# Fitting a nanobody to a bacterial UDP-N-acetylglucosamine kinase

A surface that mixes charged and oily groups poses a chemical dilemma. Covering nonpolar atoms is usually favorable, but covering their polar neighbors strips away water, a cost that well-placed hydrogen bonds or opposite charges must repay. The site considered here, on a bacterial UDP-N-acetylglucosamine kinase, was such a surface, built from helices and nearby loops. The binder was a nanobody (VHH), whose framework carries the loops CDR1, CDR2 and CDR3.

Target sequence: MPLIAGPKLTNFEDVHPDLRKEAIGLIADVLAKSKSSNRPRLIHLCGIPGAGKTRYAKQWISQNCDFVCVQFDTVMEQLSGYCRDRSELGLAKAFQKWELPARAIGYHLFQSLVENRRNILFDHSATSKSHIELIQNVKNMGYHTEMHYLSCSPDEAIRRVQQREKIIQRHTPEKLIHDRHNALPELLPVYESLVDLFVSVS

Starting nanobody: EVQLVESGGGLVQAGGSLRLFCAASGFTIDNEYMAWLRQAPGKRREWVALITFKDRIVYADSVKDRFTISRDNAKNTVSLQMNSLKPEDTAIYFCARLGDDEPLLWGQGTQVTVSS

Backbone model:
Amino acid sequence: MPLIAGPKLTNFEDVHPDLRKEAIGLIADVLAKSKSSNRPRLIHLCGIPGAGKTRYAKQWISQNCDFVCVQFDTVMEQLSGYCRDRSELGLAKAFQKWELPARAIGYHLFQSLVENRRNILFDHSATSKSHIELIQNVKNMGYHTEMHYLSCSPDEAIRRVQQREKIIQRHTPEKLIHDRHNALPELLPVYESLVDLFVSVS
Amino acid sequence: EVQLVESGGGLVQAGGSLRLFCAASGFTIDNEYMAWLRQAPGKRREWVALITFKDRIVYADSVKDRFTISRDNAKNTVSLQMNSLKPEDTAIYFCARLGDDEPLLWGQGTQVTVSS
């Protein structure tokens, strides 16, 4: 039974067959390099773009080496087609082409990790309502669930994204940061009630 | 126009029951995440209950075992059965549709007043 489903989600079975074969190999490698747990844990991150989730995730993994980090950008960067298109078409066009396939593969990886009882750090904003169902399903499979919320003012998040743009020449619209900032507080009380442990990170 | 309209509020004695209704128009609730929230005077809005399109349900701790959320796709409505009401349940109750990366769609609200 899929952990996440919805009418707007790209399904793994709809991904091109050659790409599905590559993805299965990638997932097998992740499973081979990780270990199952008798008390599996899910740490789901939460925060607007620019809140510092990636830095927090790197620190967590460095101190908790038994966790597997799921991040859709990392999945995309491991796809040979993305790497080729990034070199030939540039970063923006490669991202546009590969974002949705990478997300579909990322959710399939996540499901495989849960089915094999791995400890998981999910580096995701949590602004999608489908993650309420995702977390509920993971709990029903015997996981201990935590949400780590990184609060950040929109002004600070915008400043951080703008500094990053000077380095990687990618624009994150200010409207997107504001929209997610406005959406997230309405979801936080649901997540607080849903997860076994809710942590606010300064 | 897309809208949600709540009804069924009123005055009730502590320990009593009340059933709220939310009618949706301009969209179908079949594939939506629907919720009830409430706001007491001088307090922030808080969530009460949520039902997913696969009928999975999450309740706030303060209402668990007393309140029941349900949906009727044929009538395009969401309901909230409220039992064992307490004065602390006095609030305006709002029906909402959850979105992705965007604010919730809200109804007008319906007043529930629980007297001691």
């Amino acid at each position: 039974m899929p952990l996440i489903a919805g009418p707007k989600l790209t399904n793994f079975e709809d991904v091109h067959p050659d790409l599905r074969k590559e993805a299965i190999g990638l997932i097998a490698d992740v499973l081979a390099k990780s270990k199952s747990s008798n008390r599996p844990r899910l740490i789901h991150l939460c925060g607007i773009p620019g809140a510092g989730k990636t830095r927090y995730a790197k620190q967590w993994i460095s101190q908790n080496c038994d966790f597997v980090c799921v991040q859709f950008d990392t999945v995309m960067e491991q796809l040979s087609g993305y790497c080729r298109d990034r070199s030939e078409l540039g970063l923006a066009k490669a991202f546009q082409k590969w974002e949705l396939p990478a997300r579909a593969i990322g959710y399939h990886l996540f499901q495989s990790l849960v089915e094999n009882r791995r400890n998981i750090l999910f580096d995701h904003s949590a602004t999608s309502k489908s993650h309420i169902e995702l977390i509920q399903n993971v709990k029903n499979m015997g996981y201990h669930t935590e949400m780590h919320y990184l609060s950040c003012s929109p002004d600070e998040a915008i400043r951080r994204v703008q500094q990053r743009e000077k380095i990687i020449q990618r624009h994150t619209p200010e409207k997107l940061i504001h929209d997610r900032h406005n959406a997230l507080p309405e979801l936080l009380p649901v997540y607080e009630s849903l997860v076994d442990l809710f942590v606010s990170v300064s | 126009e897309v809208q949600l309209v709540e009804s069924g509020g009123g005055l009730v004695q502590a320990g009593g029951s009340l059933r709220l209704f939310c009618a949706a128009s301009g969209f179908t609730i079949d594939n939506e995440y629907m919720a009830w929230l409430r706001q007491a005077p001088g307090k922030r809005r808080e969530w009460v209950a949520l039902i997913t399109f696969k009928d999975r349900i999450v309740y706030a701790d303060s209402v668990k075992d007393r309140f029941t959320i349900s949906r009727d796709n044929a009538k395009n409505t969401v309901s909230l059965q409220m039992n064992s009401l307490k004065p602390e349940d006095t609030a305006i109750y709002f029906c909402a549709r959850l979105g992705d990366d965007e604010p919730l769609l809200w109804g007008q609200g319906t007043q529930v007043t629980v007297s001691s």

All structures and binding changes were computed, and none was checked by experiment. Residues are numbered sequentially along each chain, without an antibody numbering scheme. Every replacement was made in the nanobody, and each mutant was compared with the parent, meaning the best design up to that point.

## 1. R56M

Arg56 in CDR2, which formed a hydrogen bond with the target's Asn137, was changed to methionine. The modelled interface improved, and this mutant became the parent.

Met56 gave up that bond and lay against the target's Ile132, Glu133 and Gln136. A flexible nonpolar chain probably suited the isoleucine and the carbon stems of its polar neighbors. The gain came despite small losses elsewhere, including a hydrogen bond from the nanobody's Trp106 to target Glu186.

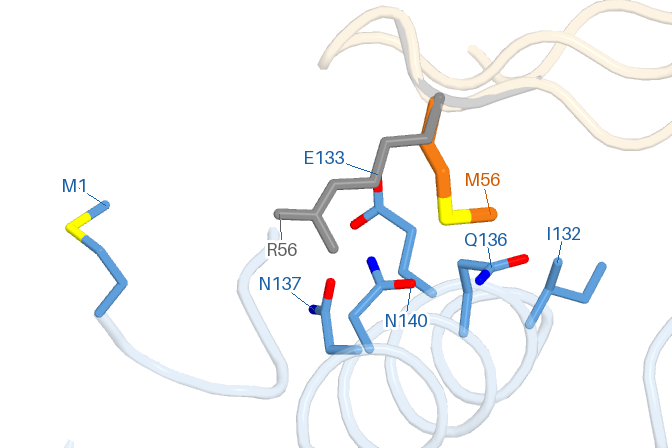
R56M near Ile132, Glu133, Gln136 and Asn137, with the old side chain in gray, the new one in orange and target residues in blue. The close-ups each come from a single predicted structure, whose polar contacts are dashed; some don't hold up in repeat predictions, and the text doesn't count them.

## 2. N31S

Asn31 in CDR1 only grazed the target's Pro7 and was shortened to serine. Predicted binding was essentially unchanged, so the parent stayed.

Serine brushed Pro7 just as lightly, although the nanobody's Asp100 lost a hydrogen bond to the backbone of target Lys129. Neither small polar residue seemed to offer much to the proline ring.

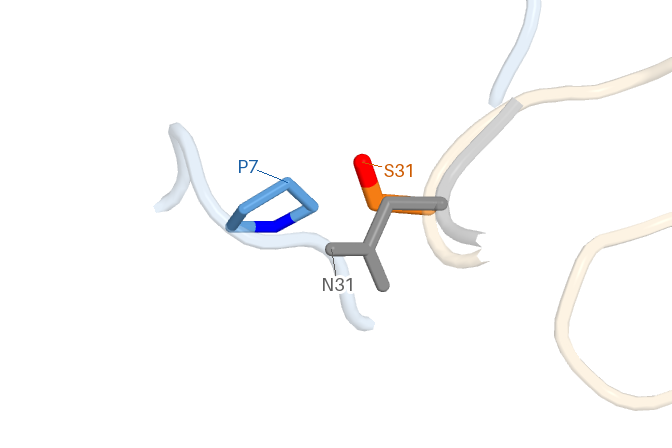
N31S beside target Pro7.

## 3. D100S

Serine replaced Asp100 in CDR3, which hydrogen-bonded to the target's Ser128 and to the backbone of Lys129. This was predicted to weaken binding sharply, and aspartate was retained.

The mutant could not be placed reliably on the target, so its contacts were unknown. Serine is shorter and uncharged, and it plausibly could not stand in for a carboxylate that accepts hydrogen bonds beside a lysine.

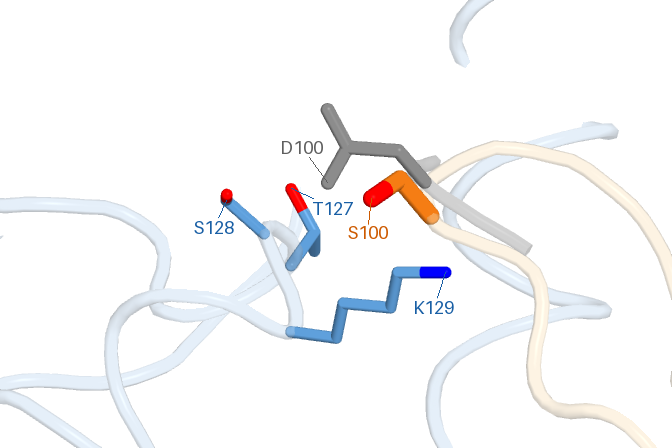
D100S with target Thr127, Ser128 and Lys129.

## 4. L98W

Leu98 in CDR3 rested against the target's Lys129 and hydrogen-bonded to it through its own backbone. It was enlarged to tryptophan. The modelled interface deteriorated, and the replacement was dropped.

Trp98 kept those interactions and also reached the target's Glu186, Leu187 and Val190. However, the nanobody's Asp100 and Asp101 lost hydrogen bonds to target Ser128 and Thr127, respectively. The large ring may have bought extra surface by nudging the polar part of CDR3 out of alignment.

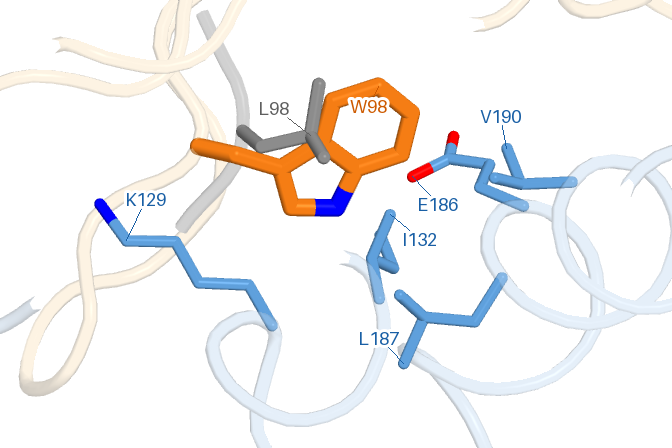
L98W among target Lys129, Ile132, Glu186, Leu187 and Val190.

## 5. Y59T

Tyr59 in CDR2, in faint contact with the target's Ser193, became threonine. The computed outcome was about level with the parent, which was kept.

Thr59 had no consistent partner on the target. The aromatic ring had apparently contributed little from this peripheral position.

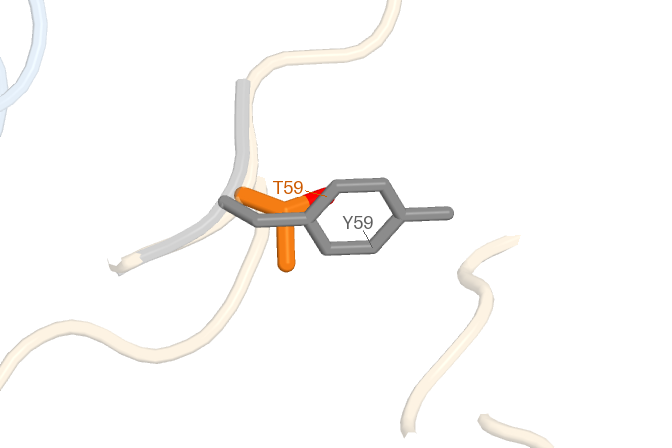
Y59T, with no target residue near enough to be drawn.

## 6. N31D and G99P

Asn31, at the edge of the target's Pro7, became aspartate, while Gly99 in CDR3, which skimmed the target's Lys129, became proline. The pair was expected to hurt binding and was not carried forward.

Asp31 settled against Pro7 and Pro99 against target Leu187, so lost contacts did not explain the result. Proline may have strained a loop that needed glycine's freedom, but the two replacements could not be judged separately.

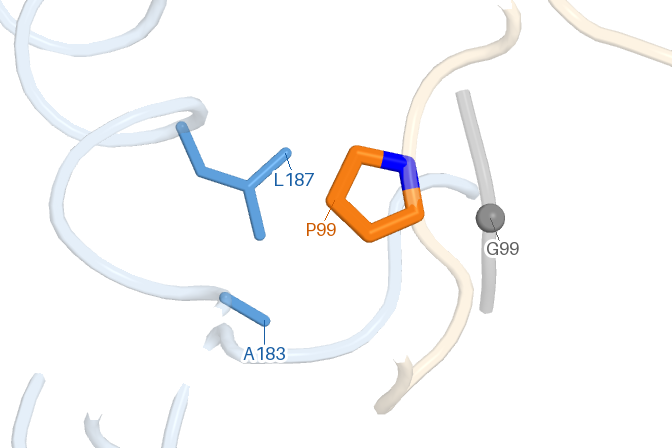
G99P with target Ala183 and Leu187.

## 7. N31Q and L98A

This mutant lengthened Asn31, near the target's Pro7, to glutamine. It also trimmed Leu98, which leaned on the target's Lys129 and made a backbone hydrogen bond to it, to alanine. Predicted binding weakened greatly, and the parent stood.

No trustworthy binding arrangement emerged. Alanine may have left a gap where leucine had covered the lysine's carbon chain, although a contribution from Gln31 could not be excluded.

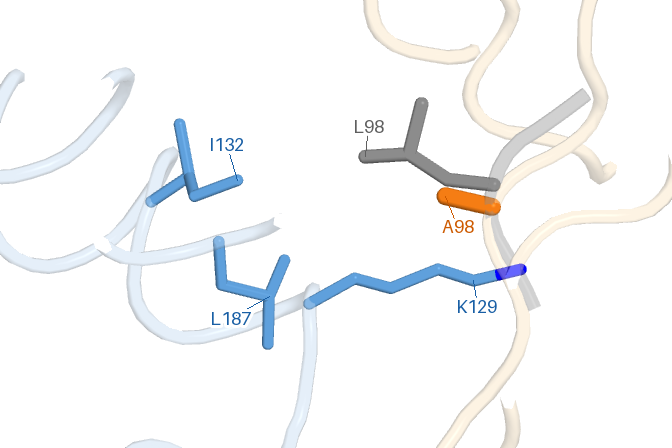
L98A with target Lys129, Ile132 and Leu187.

## 8. T52K

Thr52 in CDR2 sat against the target's Glu133 and hydrogen-bonded to it. Lysine was put in its place. The replacement was expected to hurt binding badly and was discarded.

The modelled complex was too uncertain to yield contacts. A positive charge near glutamate looks attractive, but lysine's long chain probably could not fit where a compact hydroxyl-bearing residue already reached its partner.

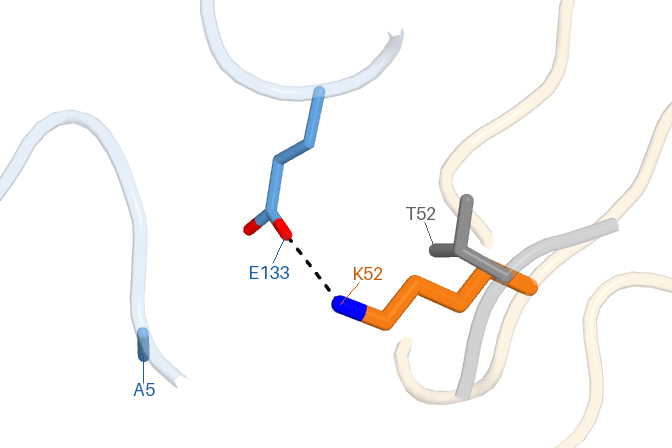
T52K with target Ala5 and Glu133.

## 9. K54R

Lys54 in CDR2, which lay against the target's Glu133, was exchanged for arginine. This was predicted to strengthen binding, and the mutant became the new parent.

Arg54 formed a salt bridge with Glu133, hydrogen-bonded to the backbone of target Pro2 and touched target Ala5. The nanobody's Tyr33 lost its hydrogen bond to Glu133, while its Phe53 gained contact with Ala5. Arginine's broad guanidinium group donates hydrogen bonds in several directions, which likely let it link the helix to the target's N-terminal stretch.

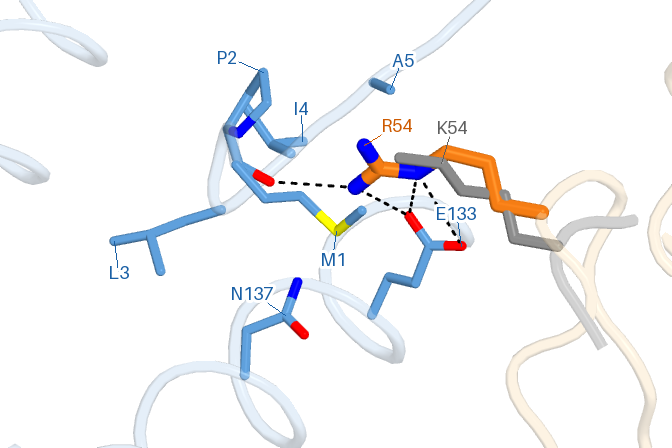
K54R with target Pro2, Ala5, Glu133 and their neighbors.

## 10. D100M

Methionine replaced Asp100, which in the current parent touched the target's Lys129 and hydrogen-bonded to its backbone. The modelled interface deteriorated severely, so aspartate stayed.

As with serine, no dependable placement was found. A short polar residue and a long nonpolar one had both fared poorly, suggesting that the carboxylate itself mattered.

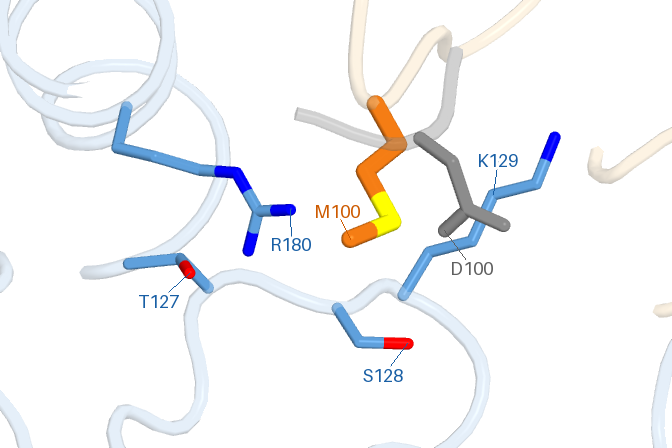
D100M with target Thr127, Ser128, Lys129 and Arg180.

## 11. F53N and G99H

Phe53 in CDR2, which covered the target's Ala5, Gly6 and Pro7, became asparagine. Gly99, marginally in touch with the target's Lys129, became histidine. Together they were predicted to weaken binding, and neither was kept.

Asn53 left the N-terminal patch and merely brushed target Glu133, while His99 still only grazed Lys129. The nanobody's Asp101 also lost a hydrogen bond to target Thr127. Either the loss of aromatic cover or crowding in CDR3 could have been responsible.

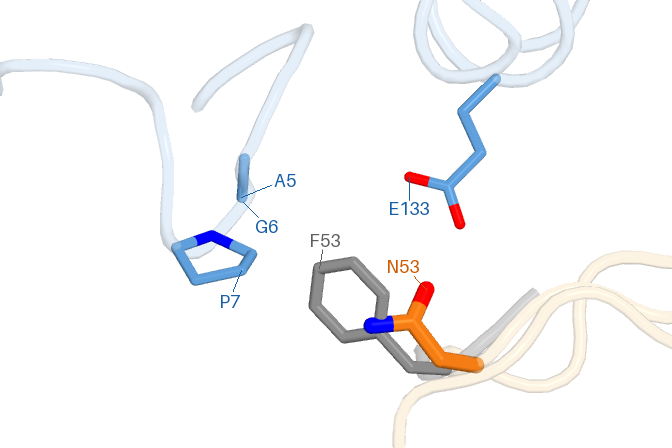
F53N with target Ala5, Gly6, Pro7 and Glu133.

## 12. P103R and L104S

In CDR3, Pro103 lightly touched the target's Asn182 and Ala183, and Leu104 lay against the target's Glu186. They became arginine and serine, respectively. The modelled interface improved greatly, and both replacements passed into the parent.

Arg103 rested on Asn182, and Ser104 hydrogen-bonded to Glu186. The nanobody's Tyr33 gained contact with target Ile132 and Glu133, while its Leu98 traded side-chain contact with Lys129 for Glu186. A hydroxyl is a more natural partner for a carboxylate than leucine is, and removing proline may have relaxed the loop. Neither replacement was tested alone, so the credit belonged to the pair.

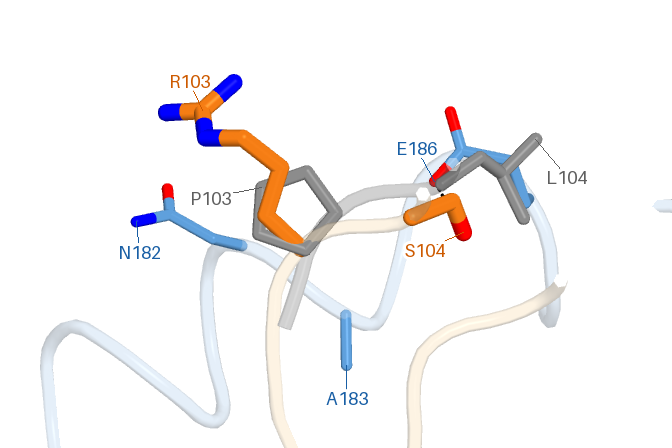
P103R and L104S with target Asn182, Ala183 and Glu186.

## 13. N31Y and D101N

Asn31, now resting on the target's Pro7, became tyrosine, and Asp101 in CDR3 became asparagine. The aspartate had hydrogen-bonded to the target's Thr127 and the Ser128 backbone, and formed a salt bridge with its Arg180. The combination was expected to help binding and was adopted as the parent.

Tyr31 lay against Pro7, a contact that the nanobody's Phe53 gave up. Asn101 preserved the bonds to Thr127 and Ser128 and met Arg180 with a hydrogen bond in place of the salt bridge. Aromatic rings often pair well with proline, and a neutral amide costs less to bury than a carboxylate. Either effect, or both, might have produced the gain.

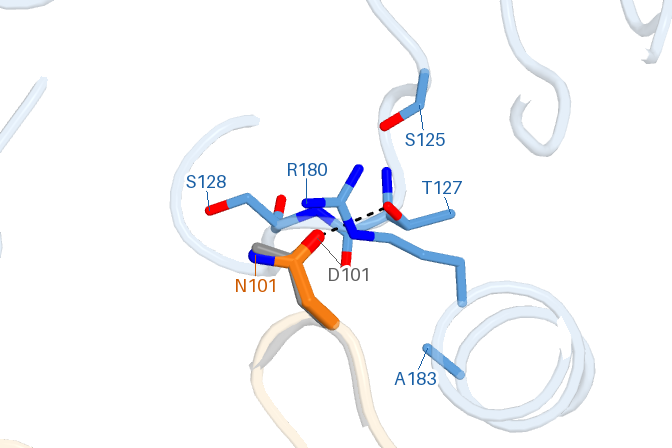
D101N with target Ser125, Thr127, Ser128, Arg180 and Ala183.

## 14. Y31G and E102P

Glycine replaced Tyr31, the partner of the target's Pro7. Proline replaced Glu102 in CDR3, which skirted the target's Asp179, Asn182 and Ala183. A large drop in binding was predicted, and the parent was retained.

Neither new residue held a lasting contact. The nanobody's Glu32 also lost its salt bridge to target Lys129, and its Tyr33 and Phe53 left target Ser130 and Gly6, respectively. Glycine may have loosened CDR1, or proline may have distorted CDR3, but their effects were not separable.

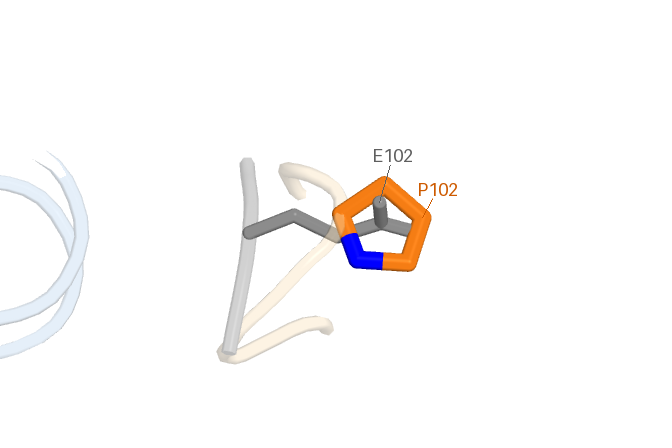
E102P, with the old binder overlaid on the new pose and no target residue close enough to be drawn.

## 15. G99S

Gly99, still only brushing the target's Lys129, was changed to serine. The modelled interface deteriorated markedly, and glycine stayed.

Ser99 touched Lys129 no more firmly. CDR3 gained backbone hydrogen bonds to target Arg180 and Glu186, but its Glu102 came close to the like-charged target Asp179. The nanobody's Tyr33 and Met56 both lost contact with target Ile132. Since every mutant lacking Gly99 had fared worse, the loop probably needed a shape or close fit that glycine allowed.

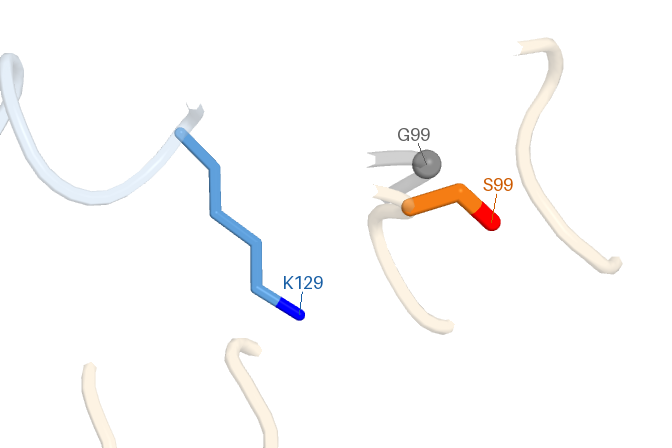
G99S beside target Lys129.

## What the target wanted from a binder

The best design was the mutant from step 13, carrying N31Y, K54R, R56M, D101N, P103R and L104S. It was predicted to bind far better than the starting nanobody, with a confidently modelled interface.

Final nanobody: EVQLVESGGGLVQAGGSLRLFCAASGFTIDYEYMAWLRQAPGKRREWVALITFRDMIVYADSVKDRFTISRDNAKNTVSLQMNSLKPEDTAIYFCARLGDNERSLWGQGTQVTVSS

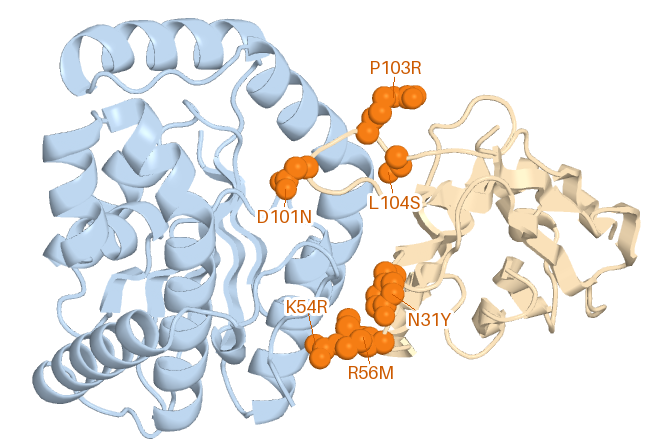
The final complex, with the target in pale blue, the nanobody in pale orange and side chains that differ from the start as orange spheres.

The predictions favored a precise polar fit between CDR3 and the target's Thr127 to Lys129. On the nanobody, that meant a carboxylate at 100, glycine at 99, a medium-sized leucine at 98 and a hydrogen-bonding residue at 101, where a neutral amide could serve. Glu32 in CDR1 supplied a salt bridge to Lys129.

Around the target's Glu133, they favored compact Thr52 and far-reaching Arg54, with nonpolar Met56 joining Tyr33 and Leu50 over target Ile132. Arg103 and Ser104 were favored as a pair opposite target Asn182 and Glu186. In the final model, aromatic Tyr31 and Phe53 covered the target's N-terminal loop and framework Trp47 covered target Pro189 and Val190, though their individual contributions were not isolated.

The predictions argued against removing the charge at nanobody position 100, adding a side chain at 99, forcing tryptophan into 98 or placing lysine at 52. Mutants that introduced proline into CDR3 also fared worse, although each carried another replacement. Extra contacts were not enough when they came with disruption of the interactions already in place.